The target is a bacterial NUDIX domain-containing protein.

Target sequence: MLVVRGDDVLLLERAHPPRRGFLDVPGGFMEAGEEIEAAARRELREETGLALGRVDMLGFFWDTYFLSGFGRFPVMNFYFVGHWRRGVPRAADDAASASWVPLGALPRLRRRFAWAHMTPLFRELARWARRRSAADGPARG

Starting binder sequence: GLKVRVPDRLAEKLIELSAKHPDKTLEAVKAIYRSQRLKAAGERGEARIDSKEDLVEVAKRPIEGSEEPPITEEEAQELAEMLLEIFEEAMA

Backbone model:
Amino acid sequence: MLVVRGDDVLLLERAHPPRRGFLDVPGGFMEAGEEIEAAARRELREETGLALGRVDMLGFFWDTYFLSGFGRFPVMNFYFVGHWRRGVPRAADDAASASWVPLGALPRLRRRFAWAHMTPLFRELARWARRRSAADGPARG
Amino acid sequence: GLKVRVPDRLAEKLIELSAKHPDKTLEAVKAIYRSQRLKAAGERGEARIDSKEDLVEVAKRPIEGSEEPPITEEEAQELAEMLLEIFEEAMA
């Protein structure tokens, strides 16, 4: 889940393998019987305490996930985006810290991203943010 | 993000199809997502995906501005079948 507050996005520092110490966004695995948006909202609440109003699906990326004891397996890694409404994000469970990071700072942080696909992901986030600004711009005609 | 495991037997072919038809794959995934939202809200409509054929029709629709090659009937059938299986297994 990409949580946007003004020109910032919420990043988490990973507390555990894989990629301990690297930057990620809130997320986790879809559970049995769970709808995909509900799963994304549940993971956001569990990791940060936050709830969002409307969200949009940006897309997905192919990834290989490693779990100690289970090995590597292919995943579709889905990303939703929504605007922060209220609350202070807390780093809970599998996150060491949570920080609001300006969208403009993301290119300088790319070496700290947990996943290579986060670079094109944040490019798509910037496009989404521009489309939202255009849609919410001055009074229509 | 939100991770959905893909069964090993499907992964190679689905990765290949999604690389060849990235825009249509994304639209098919979004169609499943939109359908889940409608069903959760108790709503009806043509956006619901109640069968494989519904998703095949989504996969076959031209996408405005897309430069990817046209999807064939066989590719659309395979794509729809694999995506529905992945989401059904995740929900089971």

All structures and effects on binding here are computed from predictions of the interface, not measured.

## Variant 1: L2S

The flag on L2S is a predicted loss of affinity. Leu2, on the binder's first strand, rests among the target's Met30, Ile36, Ala39 and Ala40. Serine keeps the backbone pairing with target Phe78 and hydrogen-bonds to the backbone of Ile36 and Ala40, but gives up the nonpolar packing, which probably matters more. The parent sequence stays.

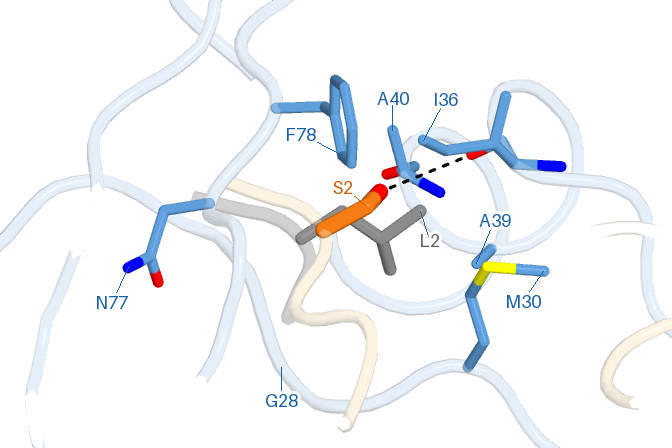
L2S, with the old side chain in gray, the new one in orange, and target residues including Met30, Ile36, Ala39 and Ala40 in blue. In every panel, a dashed line is a polar contact in that particular model; the text goes by what most predictions agree on, which may be fewer bonds.

## Variant 2: L2Y, L14R, L83P

This variant is predicted to lose much of its affinity, and all three mutations are dropped. It has no reliable modelled pose. In the parent, binder Leu2 fills the pocket beside target Met30, Leu14 lies against target Trp62, and Leu83 grazes target Met76. Added bulk, a charge in a nonpolar contact or a proline in a helix could each be responsible.

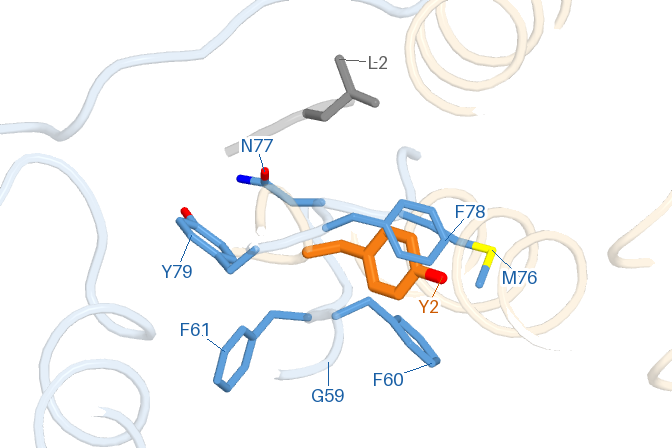
L2Y, laid onto the earlier design's pose, with target Met76, Asn77, Phe78 and Tyr79.

## Variant 3: A11L, K30R, Q36E

Introducing A11L, K30R and Q36E is expected to lower binding sharply, so none is kept. Binder position 11 still touches target Pro74, and Arg30 gains a hydrogen bond to the backbone of target Leu58. Binder Gln36, however, lay against target Glu35 and bonded to the Ile36 backbone, whereas Glu36 puts a negative charge beside Glu35. Repulsion is a plausible cause, though it is not isolated.

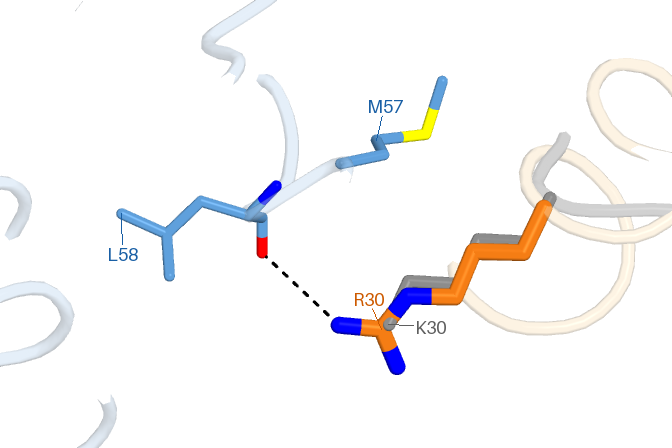
K30R beside target Met57 and Leu58.

## Variant 4: V6E

Under V6E, the predicted interface becomes much weaker, and the parent sequence is retained. Val6, in the loop after the binder's strand, nestles against target Trp62 and Met76 while its backbone bonds to Pro74. With glutamate, the binder cannot be placed with confidence. Burying a carboxylate among these nonpolar side chains is likely too costly.

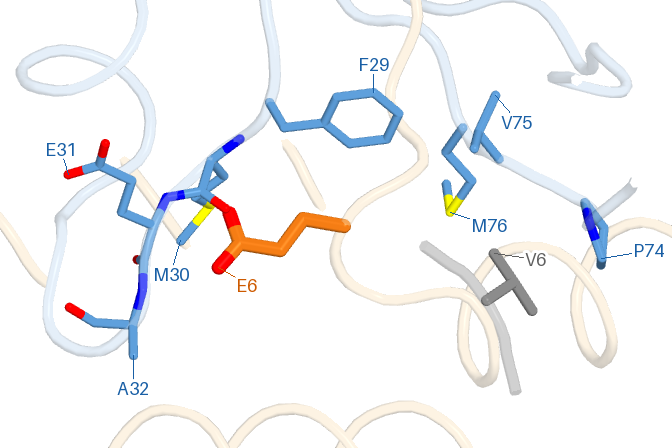
V6E, laid onto the earlier design's pose, with target Pro74, Val75 and Met76.

## Variant 5: L2K, K30Y, F87H

For this variant, computed affinity falls far below the parent's, and the mutations are discarded. Binder Lys2 keeps leucine's pocket contacts and forms a salt bridge with target Glu43, but also approaches the positive Arg42. Binder Tyr30 meets target Met57, which lysine only brushed. His87 loses phenylalanine's hold on target Ile36 and Phe78. The charge in the pocket and the lost aromatic packing are both suspects.

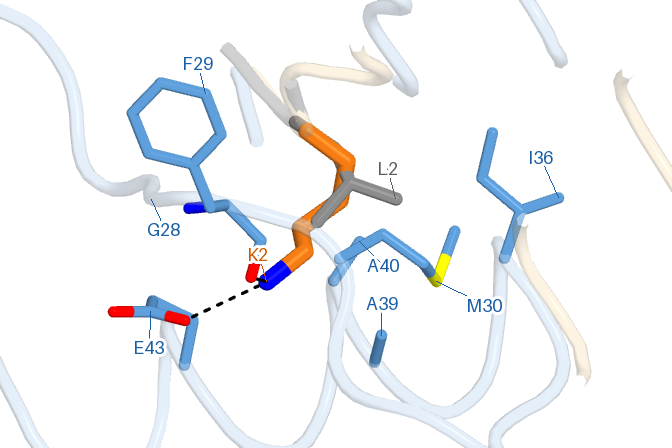
L2K among target Met30, Ile36, Ala39, Ala40 and Glu43.

## Variant 6: L2V, V4I, M91Q

The prediction for L2V, V4I and M91Q is a gain in affinity, and this variant becomes the parent sequence. Binder Val2 keeps leucine's contacts, and Ile4 still sits against target Met30 and Phe78. Both are β-branched residues, well suited to a strand. Near the binder's C-terminus, Gln91 makes a backbone hydrogen bond with target Gly33, which methionine only skimmed. The gain cannot be assigned to one mutation.

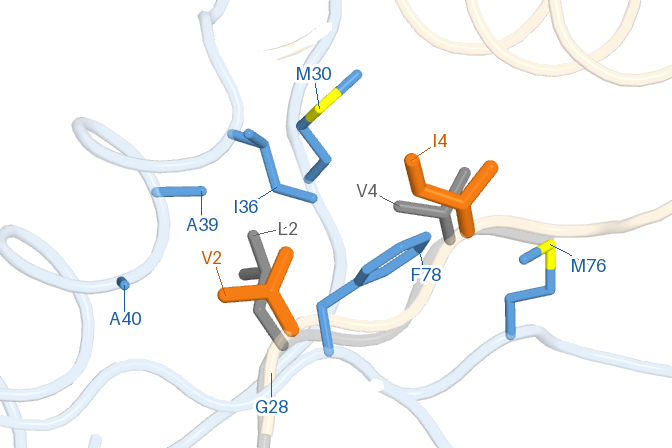
L2V and V4I with target Met30, Ile36, Met76 and Phe78.

## Variant 7: V6W, L14W, Y33K

The variant carrying V6W, L14W and Y33K suffers a large predicted loss of affinity and is set aside. No dependable pose emerges. Binder Val6 and Leu14 both lean on target Trp62, so tryptophans there may crowd the site. Lysine also replaces a binder tyrosine that hydrogen-bonds to target Glu37 and lies against Met57 and Phe80. These effects cannot be separated.

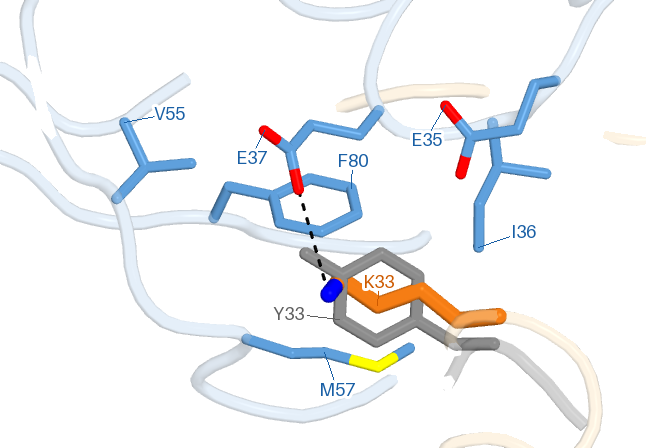
Y33K with target Glu37, Met57 and Phe80.

## Variant 8: T25V

Introducing T25V is predicted to leave binding about the same, and threonine stays. In the binder's second helix, either side chain rests on target Phe60. The two are similar in shape, and the threonine hydroxyl has no hydrogen bond to the target to lose, which may explain the tolerance.

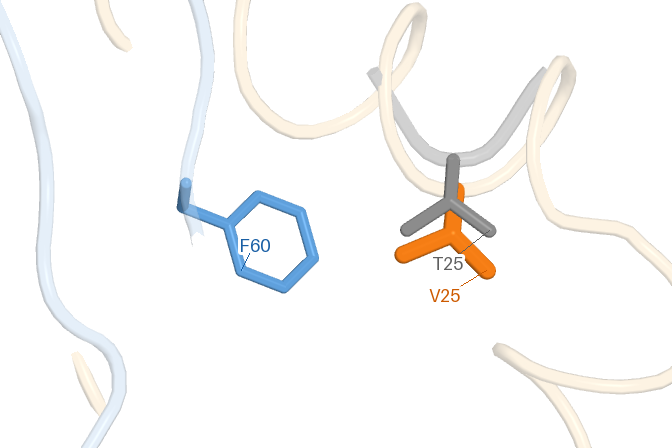
T25V against target Phe60.

## Variant 9: V2F

Under V2F, the modelled interface becomes weaker, so valine remains. Binder Phe2 keeps target Ala39 and Ala40 but leaves Met30 and Ile36, reaching Met1, Gly27, Gly28 and Glu43 instead. Binder Lys3 also loses its backbone bond to target Met30. The ring seems to fit the pocket less well than a compact aliphatic group.

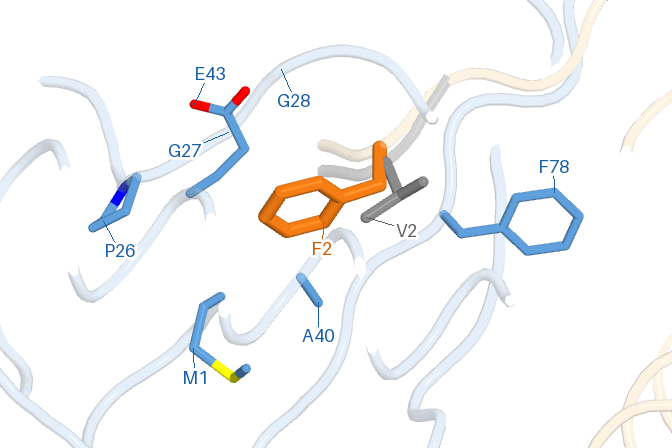
V2F with target Met1, Gly27, Gly28, Ala40 and Glu43.

## Variant 10: G1K, I15K, R48Y

For G1K, I15K and R48Y together, predicted affinity rises, and all three enter the parent sequence. Binder Lys1 keeps glycine's backbone bond to target Gly28 and adds one to Pro26. Its side chain lies along target Asn77 and Tyr79 and forms a salt bridge with Asp24. Binder Lys15 touches target Trp62 as isoleucine did, while position 48 has no lasting contact before or after. Binder Ser18 and Pro22 also reach target Phe60. Lys1 is the likeliest contributor, but it is not tested alone.

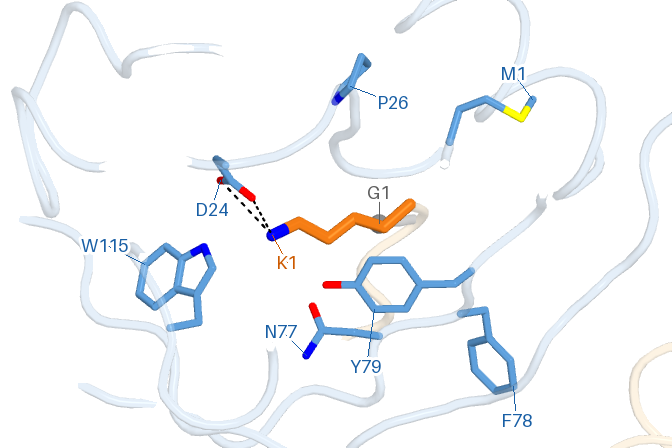
G1K with target Asp24, Pro26, Asn77 and Tyr79.

## Variant 11: T25V

On the new parent sequence, T25V is flagged for a predicted loss of affinity and is not adopted. Binder position 25 still meets target Phe60, but Ser18 and Pro22 lose their recently gained contacts with it, while binder Leu26 trades target Met57 for Phe60. A small shift of the helix may explain why a previously neutral mutation now carries a cost.

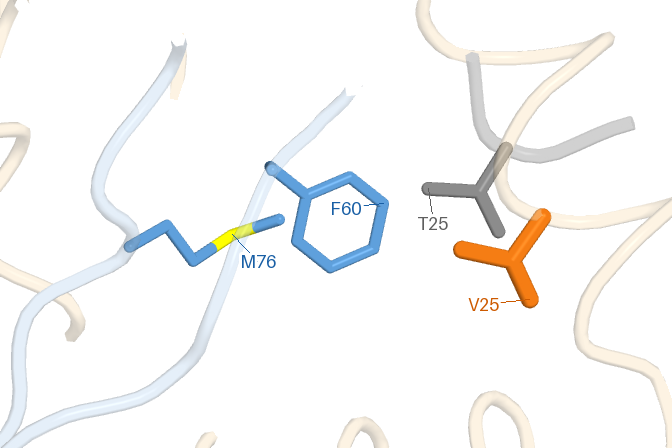
T25V with target Phe60 and Met76.

## Variant 12: R5L

The R5L variant keeps about the same predicted affinity, and the parent sequence is unchanged. Arg5, on the binder's strand, lies against target Phe73, whereas leucine touches Phe29 and Val75. One nonpolar contact surface apparently substitutes for another, suggesting that the charge is not essential.

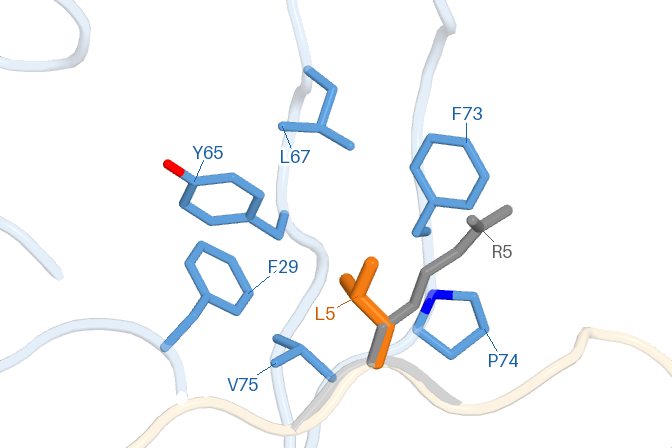
R5L with target Phe29, Phe73 and Val75.

## Variant 13: Y33G

Introducing Y33G is expected to raise binding, and the mutation is carried forward. In this parent, binder Tyr33 contacts target Ile36 and Met57 but no longer hydrogen-bonds to Glu37. Glycine only skims target Glu35 and Ile36, and binder Gln36 regains contact with Glu35. Removing the ring may let the helix settle, but the contacts do not clearly explain the gain.

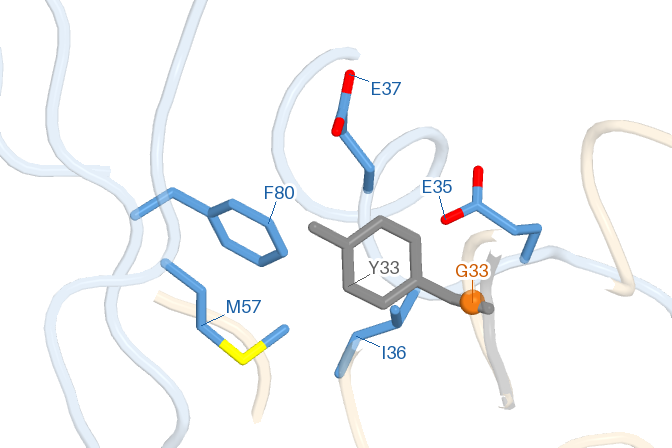
Y33G with target Glu35, Ile36 and Met57.

## Variant 14: A90G

Under A90G, the interface is predicted to weaken, so alanine is kept. Binder Ala90 only brushes target Met30 and Glu31, and glycine only brushes Gly33. The clearer change is next door, where binder Gln91 loses its hydrogen bonds to the backbone of target Gly33 and Glu34. Glycine may loosen the end of the helix that positions it.

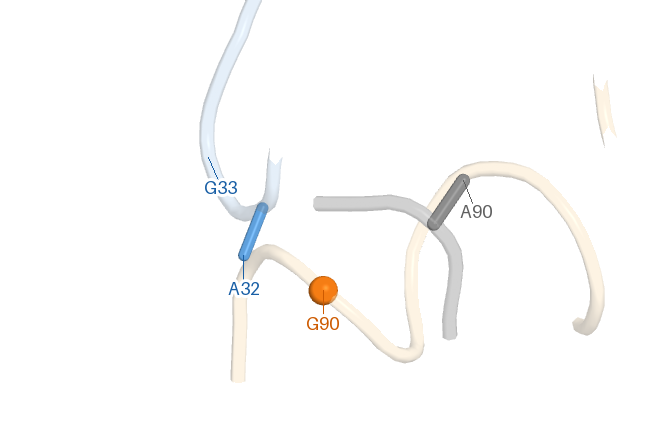
A90G, with the old binder laid onto the new pose, beside target Ala32 and Gly33.

## Variant 15: I86L

For the I86L variant, computed affinity stays roughly level, and isoleucine remains. Either side chain in this binder helix makes only glancing contact with target Met76. Binder Val6 gains packing against target Pro74 and Val75 without an evident benefit. A conservative swap at the edge of the interface seems to matter little.

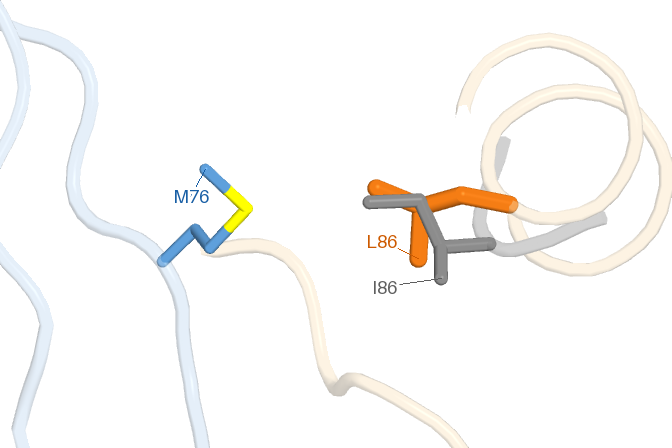
I86L near target Met76.

## Variant 16: V2Y

The flag on V2Y is a large predicted loss of affinity, and the mutation is dropped. Binder Tyr2 keeps target Met30, Ile36 and Ala39, loses Ala40 and extends to Phe78 and Phe80. Its backbone still pairs with Phe78, so the contacts alone say little about the size of the loss. As with phenylalanine, the ring is probably too bulky, and burying a hydroxyl may add to the cost.

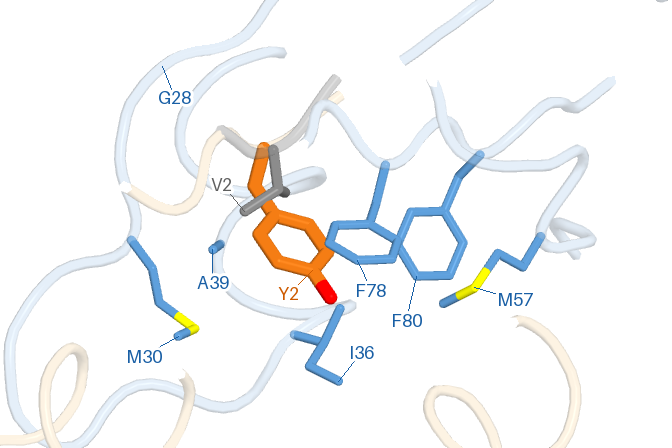
V2Y among target Met30, Ile36, Ala39, Phe78 and Phe80.

## The best design and what the target favors

The best design is variant 13, which carries G1K, L2V, V4I, I15K, Y33G, R48Y and M91Q. Its interface is modelled with confidence, and its predicted binding is far better than that of the starting binder.

Final binder sequence: KVKIRVPDRLAEKLKELSAKHPDKTLEAVKAIGRSQRLKAAGERGEAYIDSKEDLVEVAKRPIEGSEEPPITEEEAQELAEMLLEIFEEAQA

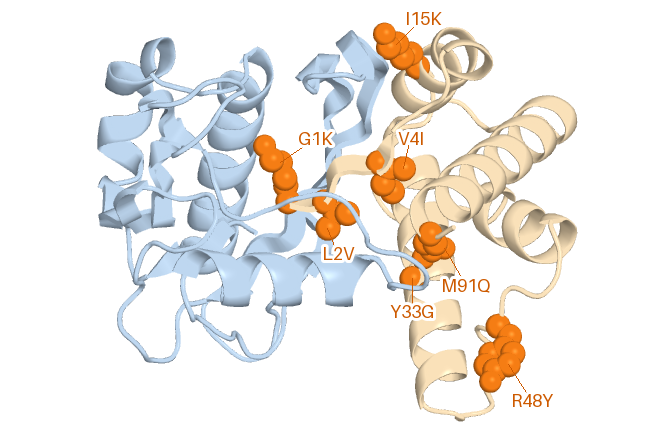
The final complex, with the target in pale blue, the binder in pale orange and side chains that differ from the start as orange spheres.

The predictions favor a binder whose N-terminal segment pairs through its backbone with target Pro74, Met76 and Phe78 on one side and Pro26 and Gly28 on the other. Binder position 2 does best with valine or leucine in the pocket formed by target Met30, Ile36, Ala39 and Ala40. Position 4 suits isoleucine or valine, and position 6 suits valine against target Trp62 and Met76. Lysine at position 1 reaches target Asp24, although its benefit is seen only in combination.

The binder's helices cover the neighboring nonpolar surface. Leu14, Lys15 and Ser18 meet target Trp62; Pro22, Thr25, Leu26 and Val29 cover target Phe60, Met57 and Phe78; and Phe87 lies against target Met30 and Ile36. Binder Arg37 pairs with target Glu35 and Glu37. Glycine is preferred to tyrosine at binder position 33, while alanine is preferred to glycine at 90, apparently supporting Gln91. Positions 5 and 86 each tolerate leucine.

The predictions argue against serine or aromatic rings at binder position 2, glutamate at 6 and, in the later background, valine at 25. Lysine at 2, tryptophans at 6 and 14, arginine at 14, glutamate at 36, proline at 83 and histidine at 87 also warrant caution, though each appears only alongside other mutations.